# Fitting a nanobody to a GGDEF domain

A surface that mixes hydrophobic and charged side chains poses a chemical problem: a binder has to cover the nonpolar groups while leaving each charge either a partner or access to water. The site considered here, on a GGDEF domain-containing protein from *Vibrio fluvialis*, spreads such a mixture over strands, helices and a loop. All structures and binding outcomes below are computed predictions, and none comes from an experiment.

Target sequence: MRISLALIDVDNFKEINDTHGHVVGDDVLERISDIILSTLRSNDKAYRYGGEEILVSLAHCSLTDATTAMERVRANIGEHVFESEDAQLSVTVSIGIAAIEKNDISYRDVIDRADQLLYKAKQSGKNVVLY

Starting nanobody: QVQLQESGGGLVQPGGSLRLSCIASGRTSNLITMGWFRQVPGKERTFVSGITTFGDKAYYVNSVKGRFTISRDRAKNTVYLQMNSLKPEDTAVYYCAARAILEDDDYWGQGTQVTVSS

Computed backbone of the complex, before any changes:
């Protein structure tokens, strides 16, 4: 059974909170979660993972198909205008993707690879999907 | 196939401290988060704090930030919630919760009562 995992992190989330307050930051996270869920298939799952990270499981999904889906997620979030009271803002996410491999002992191995790629995405300019 | 057992609840005065523990047993290798919820009678359970099983990334509801600290002992499969500067509004049954990847339902402990009263 082919499974891919993606870690999604909101770019510059501290700056959003510092500039607009935590209520706006919480609204942004909620809206991002909605966009992710609306883009995913019924068998895919999304999990809050850390303060501004979301873990996505993509069942029966090759790395290529997972990358296509996550690129759609990234684009949809980036194109959305986030509104809260007197603020309109654009938000991007960075995404790291990994597929399960033969030698993986547990899903922690897959998450670790996705996290390393996520870190690389954020260091390489943010607003990208790395796999 | 995961069982959670809480301990450490009790009665304390306002401003006091308690430390809750939650031991996970069974098939714990697929757990991706563990954490705490609390419930006041007649209301739904509400999130308090969580920690990831990879990277030990902690997160909190705003009302407990700076007062509560979640931590994990990987060797003992145990999650702790250090609760400082307790207030009467923290009175609730505290439930340990765990989420496993690719499963629909979360795992829950039986709950431990925390009462903050003078």
């Amino acid at each position: 059974m082919r499974i891919s995992l993606a870690l999604i992190d909101v770019d510059n989330f501290k700056e959003i909170n510092d500039t607009h307050g935590h209520v706006v930051g919480d609204d942004v996270l909620e809206r991002i979660s909605d966009i992710i869920l609306s883009t995913l298939r019924s068998n895919d799952k999304a999990y809050r993972y850390g303060g501004e990270e979301i873990l996505v499981s993509l069942a029966h999904c090759s790395l290529t198909d997972a990358t296509t889906a996550m690129e759609r997620v990234r684009a949809n979030i980036g194109e959305h205008v986030f509104e809260s009271e007197d603020a309109q803002l654009s938000v991007t996410v960075s995404i790291g993707i990994a597929a399960i491999e033969k030698n993986d002992i547990s899903y922690r191995d897959v998450i670790d690879r996705a996290d390393q790629l996520l870190y690389k995405a954020k260091q390489s300019g943010k607003n990208v999907v790395l796999y | 196939q995961v069982q959670l057992q809480e301990s450490g609840g009790g009665l304390v005065q306002p401003g006091g401290s308690l430390r809750l523990s939650c031991i996970a047993s069974g098939r714990t290798s697929n757990l991706i988060t563990m954490g705490w919820f609390r419930q006041v009678p007649g209301k739904e359970r509400t999130f308090v704090s969580g920690i990831t099983t990879f990277g030990d990334k902690a997160y909190y509801v705003n009302s407990v930030k700076g007062r509560f600290t979640i931590s994990r002992d990987r060797a003992k499969n145990t999650v702790y919630l250090q609760m400082n500067s307790l207030k009467p509004e923290d009175t609730a049954v505290y439930y340990c919760a765990a989420r496993a990847i690719l499963e629909d339902d979360d795992y829950w402990g039986q709950g431990t009562q925390v009462t903050v009263s003078s």

Each mutant is made from the best design so far and compared with it.

## The strands and the neighbouring helix

The swap I101E replaces a binder isoleucine in CDR3 that rests against target L5, Y47 and Y107. Predicted affinity is lower, and the starting design is kept. The mutant cannot be placed reliably on the target, plausibly because a carboxylate is costly to bury among these largely nonpolar side chains.

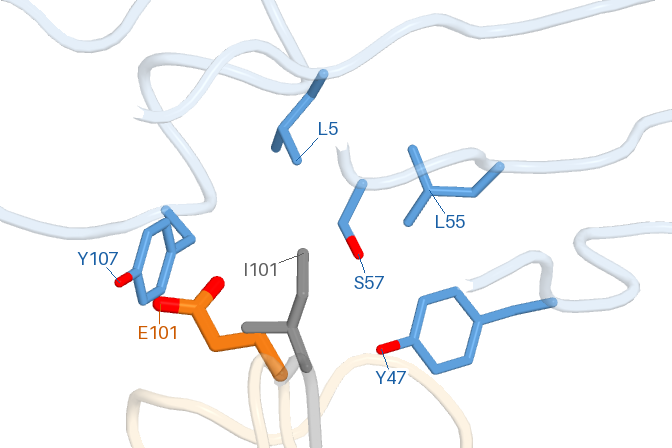
I101E is overlaid on the earlier pose near target L5, Y47 and Y107, with the old side chain gray, the new one orange and target residues blue. In every panel, a dashed line is a polar contact in that particular model; only those that persist from model to model count as bonds in the text.

In CDR2, F54V replaces a phenylalanine that touches target I111, D112 and D115 and makes a backbone hydrogen bond to target Y49. The result is a large predicted gain, and the swap is carried forward. Valine lies against target R108, I111 and D112. In CDR1, binder T28 and L31 gain backbone hydrogen bonds to target R108, and binder I32 reaches target I111. The smaller side chain may let both loops settle closer to the helix.

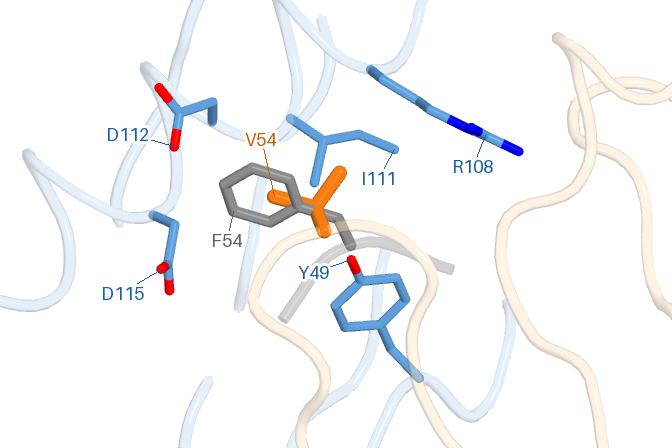
F54V is shown with target Y49, R108, I111, D112 and D115.

## The glycine loop and the surroundings of target Y47

K57G+Y59D changes two CDR2 residues: the lysine forms salt bridges with target E53 and D115, and the tyrosine covers the target loop of Y49, G50 and G51. The calculation strongly disfavors the pair and finds no dependable binding geometry. Removing a positive charge and adding a negative one near target acids is a likely cause, as is losing the ring, but the effects cannot be separated.

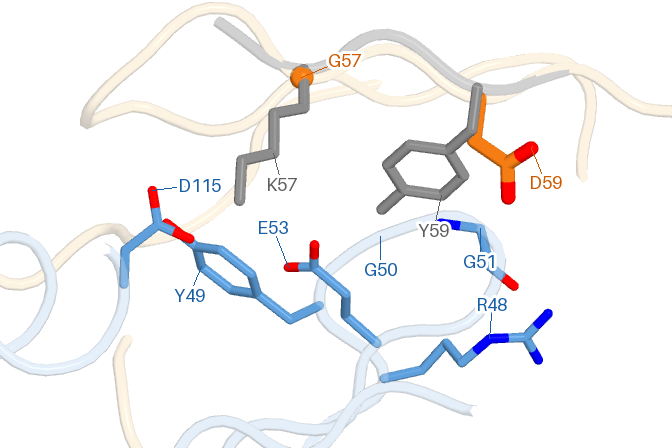
K57G+Y59D is overlaid on the earlier pose beside target Y49, G50, G51, E53 and D115.

T33I+L102Q alters a CDR1 threonine touching target Y49 and a CDR3 leucine that meets target Y107 and makes a backbone hydrogen bond to target Y47. A predicted loss follows. Isoleucine still touches Y49, while glutamine keeps the backbone bond, contacts target I3 and hydrogen-bonds to target S57. However, binder I32 loses target I111, and binder Y59 loses target Y49. The new hydrogen bond may not repay the lost packing, although either swap could be responsible.

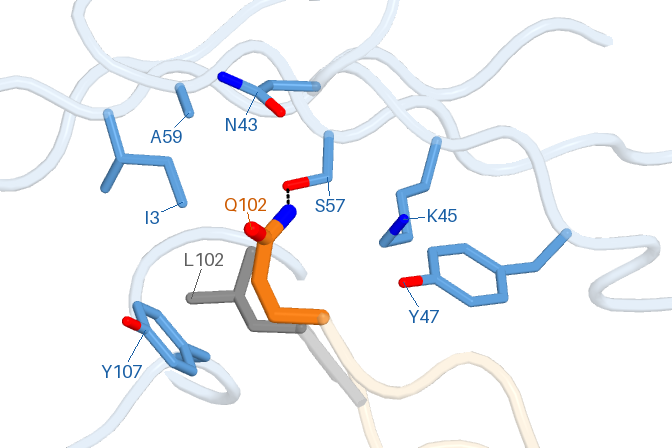
L102Q is shown among target I3, Y47, S57 and Y107.

A100R lengthens a CDR3 residue that only grazes target Y47. This mutant is disfavored by the calculation. The arginine finds no lasting partner, though binder N30 gains a hydrogen bond to the backbone of target Y107. These contacts do not explain the loss.

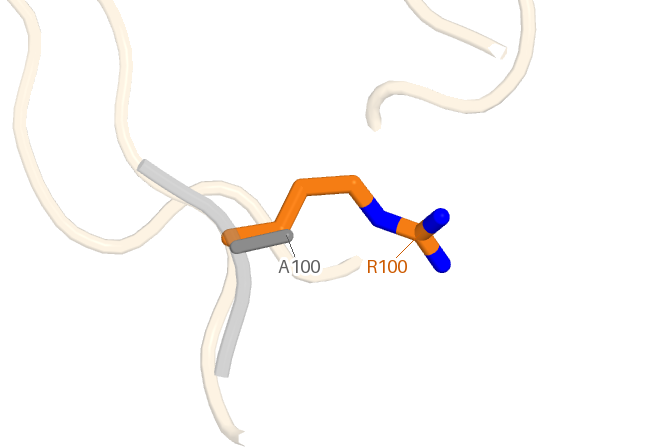
A100R is shown with no target residue near enough to draw.

Y59L puts leucine in place of the CDR2 ring lying over target Y49, G50 and G51. Predicted affinity is much lower. Leucine reaches only G51, and binder I32 parts from target I111. Glycines leave their backbone exposed, and a flat aromatic ring probably covers it better than a branched side chain can.

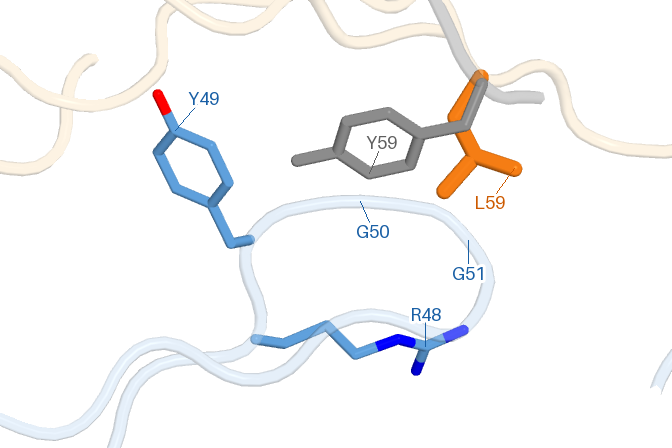
Y59L is shown beside target R48, Y49, G50 and G51.

T52D+Y59W replaces the same tyrosine together with a CDR2 threonine that leans on target Y49. The pair brings a large predicted loss. No trustworthy arrangement of the complex emerges. Since tryptophan preserves an aromatic face, suspicion falls on the aspartate, which may be repelled by target E53, but this mutant alone cannot assign the blame.

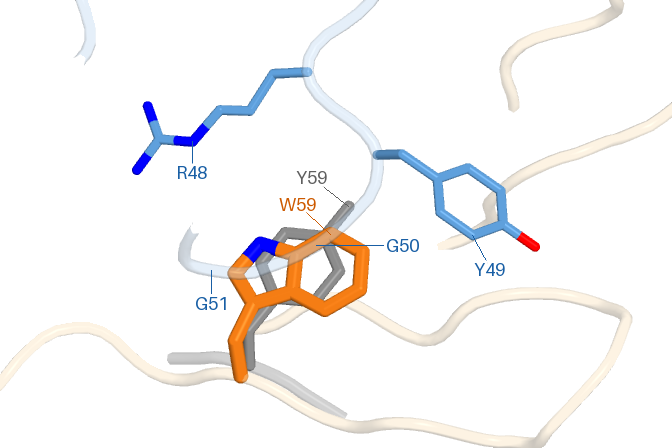
Y59W is shown beside target R48, Y49, G50 and G51.

L31E+D104Q changes a CDR1 leucine with a backbone hydrogen bond to target R108 and a CDR3 aspartate that forms a salt bridge with target K45. The mutant is strongly disfavored by the calculation, so the best design so far still carries only F54V. The mutant's position on the target is uncertain. Glutamine cannot preserve the ion pair, and glutamate may unsettle CDR1; either could account for the result.

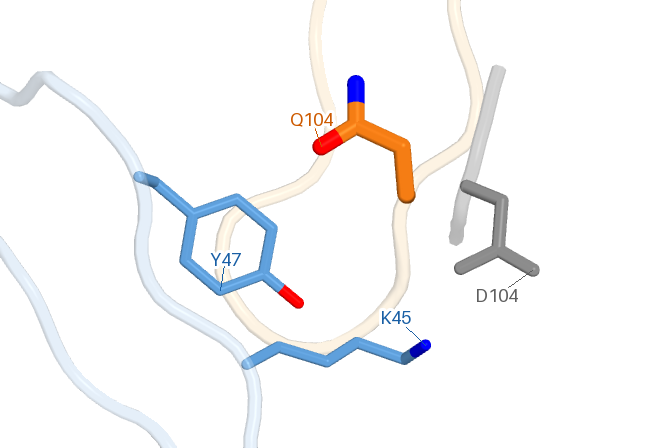
D104Q is overlaid on the earlier pose next to target K45 and Y47.

Y59W+L102F enlarges both the binder tyrosine on the target's glycine loop and the binder leucine beside target Y47 and Y107. Predicted affinity is higher, and both swaps are kept. Tryptophan covers target G50 and G51, while phenylalanine contacts target I3 and S57 and retains the backbone bond to Y47. Broader nonpolar coverage may outweigh the loss of contact between binder I32 and target I111. Neither swap can be credited alone, but the tolerance of tryptophan here adds to the suspicion of the earlier T52D.

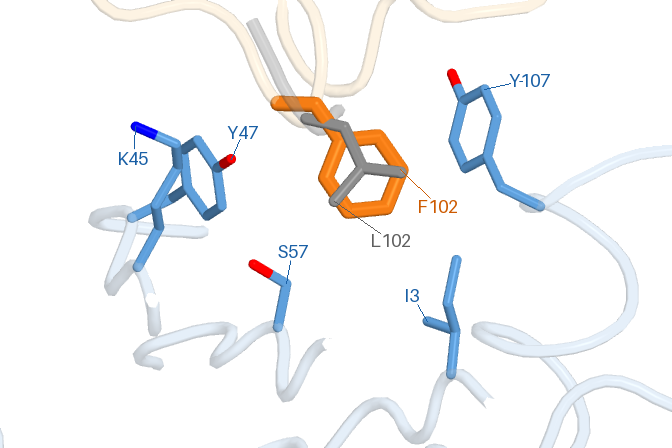
L102F is shown among target I3, K45, Y47, S57 and Y107.

## The acidic patch and the central tyrosines

K57L substitutes a nonpolar side chain for the CDR2 lysine paired with target E53 and D115. The predicted loss is large. The model yields no reliable complex, and because this swap stands alone, it suggests that these acids need a positive partner. That reading also fits K57G+Y59D.

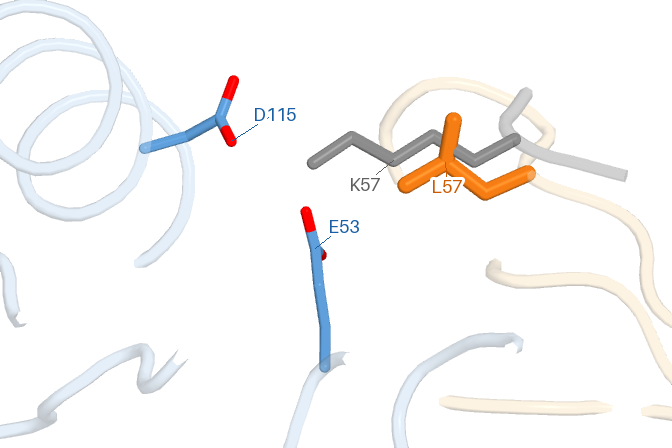
K57L is shown with target E53 and D115.

In CDR3, E103I replaces a glutamate in only marginal contact with target Y47. Predicted affinity is essentially unchanged, and the swap is not adopted. Isoleucine is just as peripheral, although binder S29 gains a backbone hydrogen bond to target R108. The side chain here seems to contribute little.

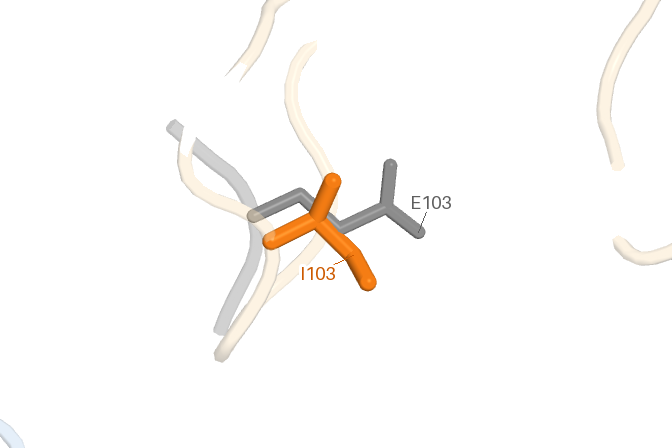
E103I is shown without target residues, none being close enough to draw.

T52K+R99Q exchanges the CDR2 threonine on target Y49 and a CDR3 arginine resting on target Y47. The calculation favors this mutant, which becomes the best design so far. Both new residues keep those contacts; lysine adds a salt bridge with target E53, and glutamine a hydrogen bond to the backbone of target R48. Binder W59 now touches target Y49, binder D104 packs against target K45, and binder E103 makes a backbone hydrogen bond to target Y47.

Meanwhile, binder T28 loses its bond to target R108, and binder K57 gives up its salt bridges. The new lysine appears to take over as the partner of E53, though the gain may come from either swap.

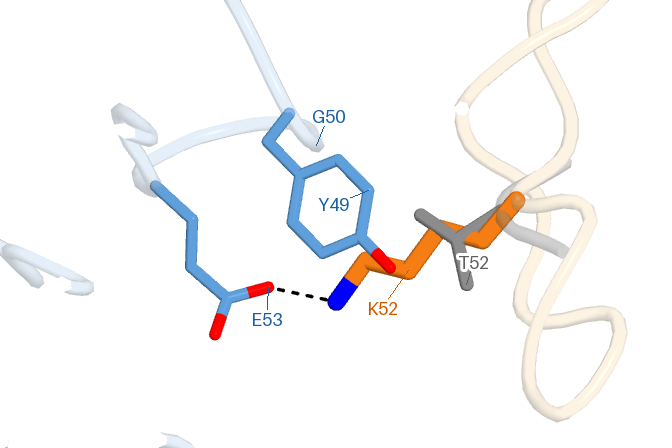
T52K is shown with target Y49, G50 and E53.

I101E is made in this new background, where the binder isoleucine still sits against target L5, Y47 and Y107. Predicted affinity falls steeply. Again there is no credible placement, suggesting that the contacts gained elsewhere cannot offset a charge in this hydrophobic patch.

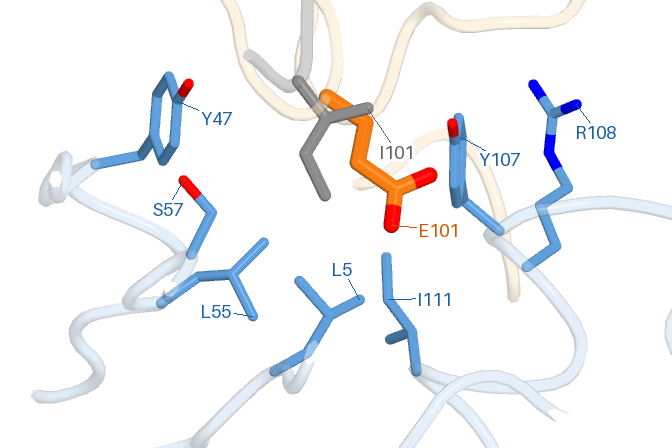
I101E is overlaid on the earlier pose among target L5, Y47, L55, Y107 and I111.

T33I, on its own, replaces the CDR1 threonine adjoining target Y49. The outcome is a predicted loss. Isoleucine maintains that contact, but binder Q99 loses its hydrogen bond to the backbone of target R48. Both mutants containing T33I shed contacts elsewhere, so the extra bulk may displace neighbouring residues.

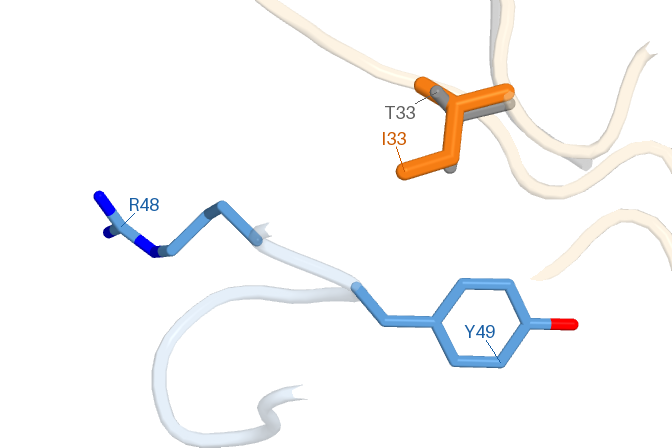
T33I is shown beside target R48 and Y49.

K52A shortens the binder lysine that touches target Y49 and pairs with target E53. Predicted affinity is lower, and the lysine stays. Alanine still meets Y49, and binder K57 resumes its salt bridge with E53. Binder V54 gains a backbone bond to Y49, while binder Q99 loses its bond to target R48. The lysine at position 52 thus seems to contribute something that K57 only partly replaces.

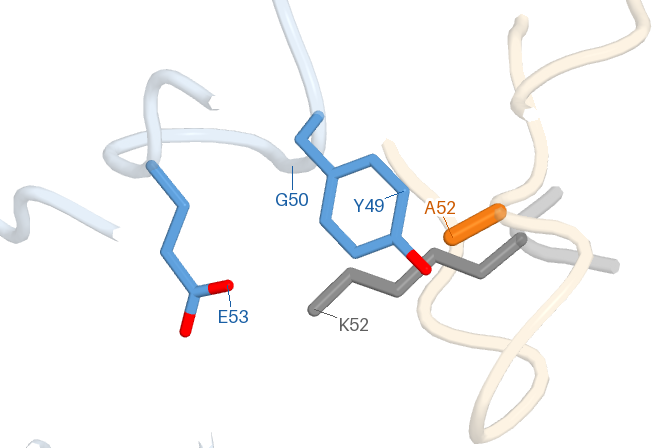
K52A is shown with target Y49, G50 and E53.

## The interface as a whole

The best design overall carries T52K+F54V+Y59W+R99Q+L102F. Its interface is modelled with confidence, and its predicted affinity is much higher than that of the starting nanobody.

Final sequence: QVQLQESGGGLVQPGGSLRLSCIASGRTSNLITMGWFRQVPGKERTFVSGIKTVGDKAWYVNSVKGRFTISRDRAKNTVYLQMNSLKPEDTAVYYCAAQAIFEDDDYWGQGTQVTVSS

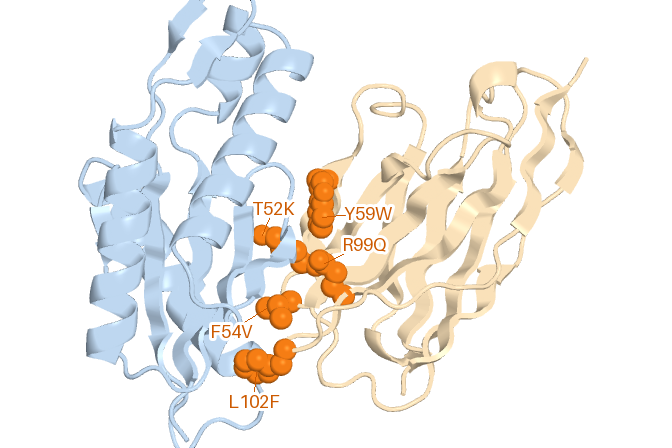
The whole complex is shown with the target pale blue, the binder pale orange and the side chains that differ from the start as orange spheres.

The predictions favor a nonpolar centre, with binder I32 and I101 covering target L5, Y47, L55 and Y107 between them. They favor a compact valine at binder position 54 against the helix, an aromatic ring at 59 over the glycine loop, and a positive charge facing target E53, supplied by lysine at 57 or, in the best design, at 52. Binder Q99 and F102 are supported only as members of paired swaps, and the case for keeping binder D104 opposite target K45 has the same limit.

On the binder, the calculations argue against an acid at 101, leucine at 57 or 59, isoleucine at 33 and arginine at 100. Acids in CDR2 near target E53 are probably also best avoided. An added hydrogen bond is no assurance of a predicted gain, especially when existing packing or charge pairing is disturbed along the way.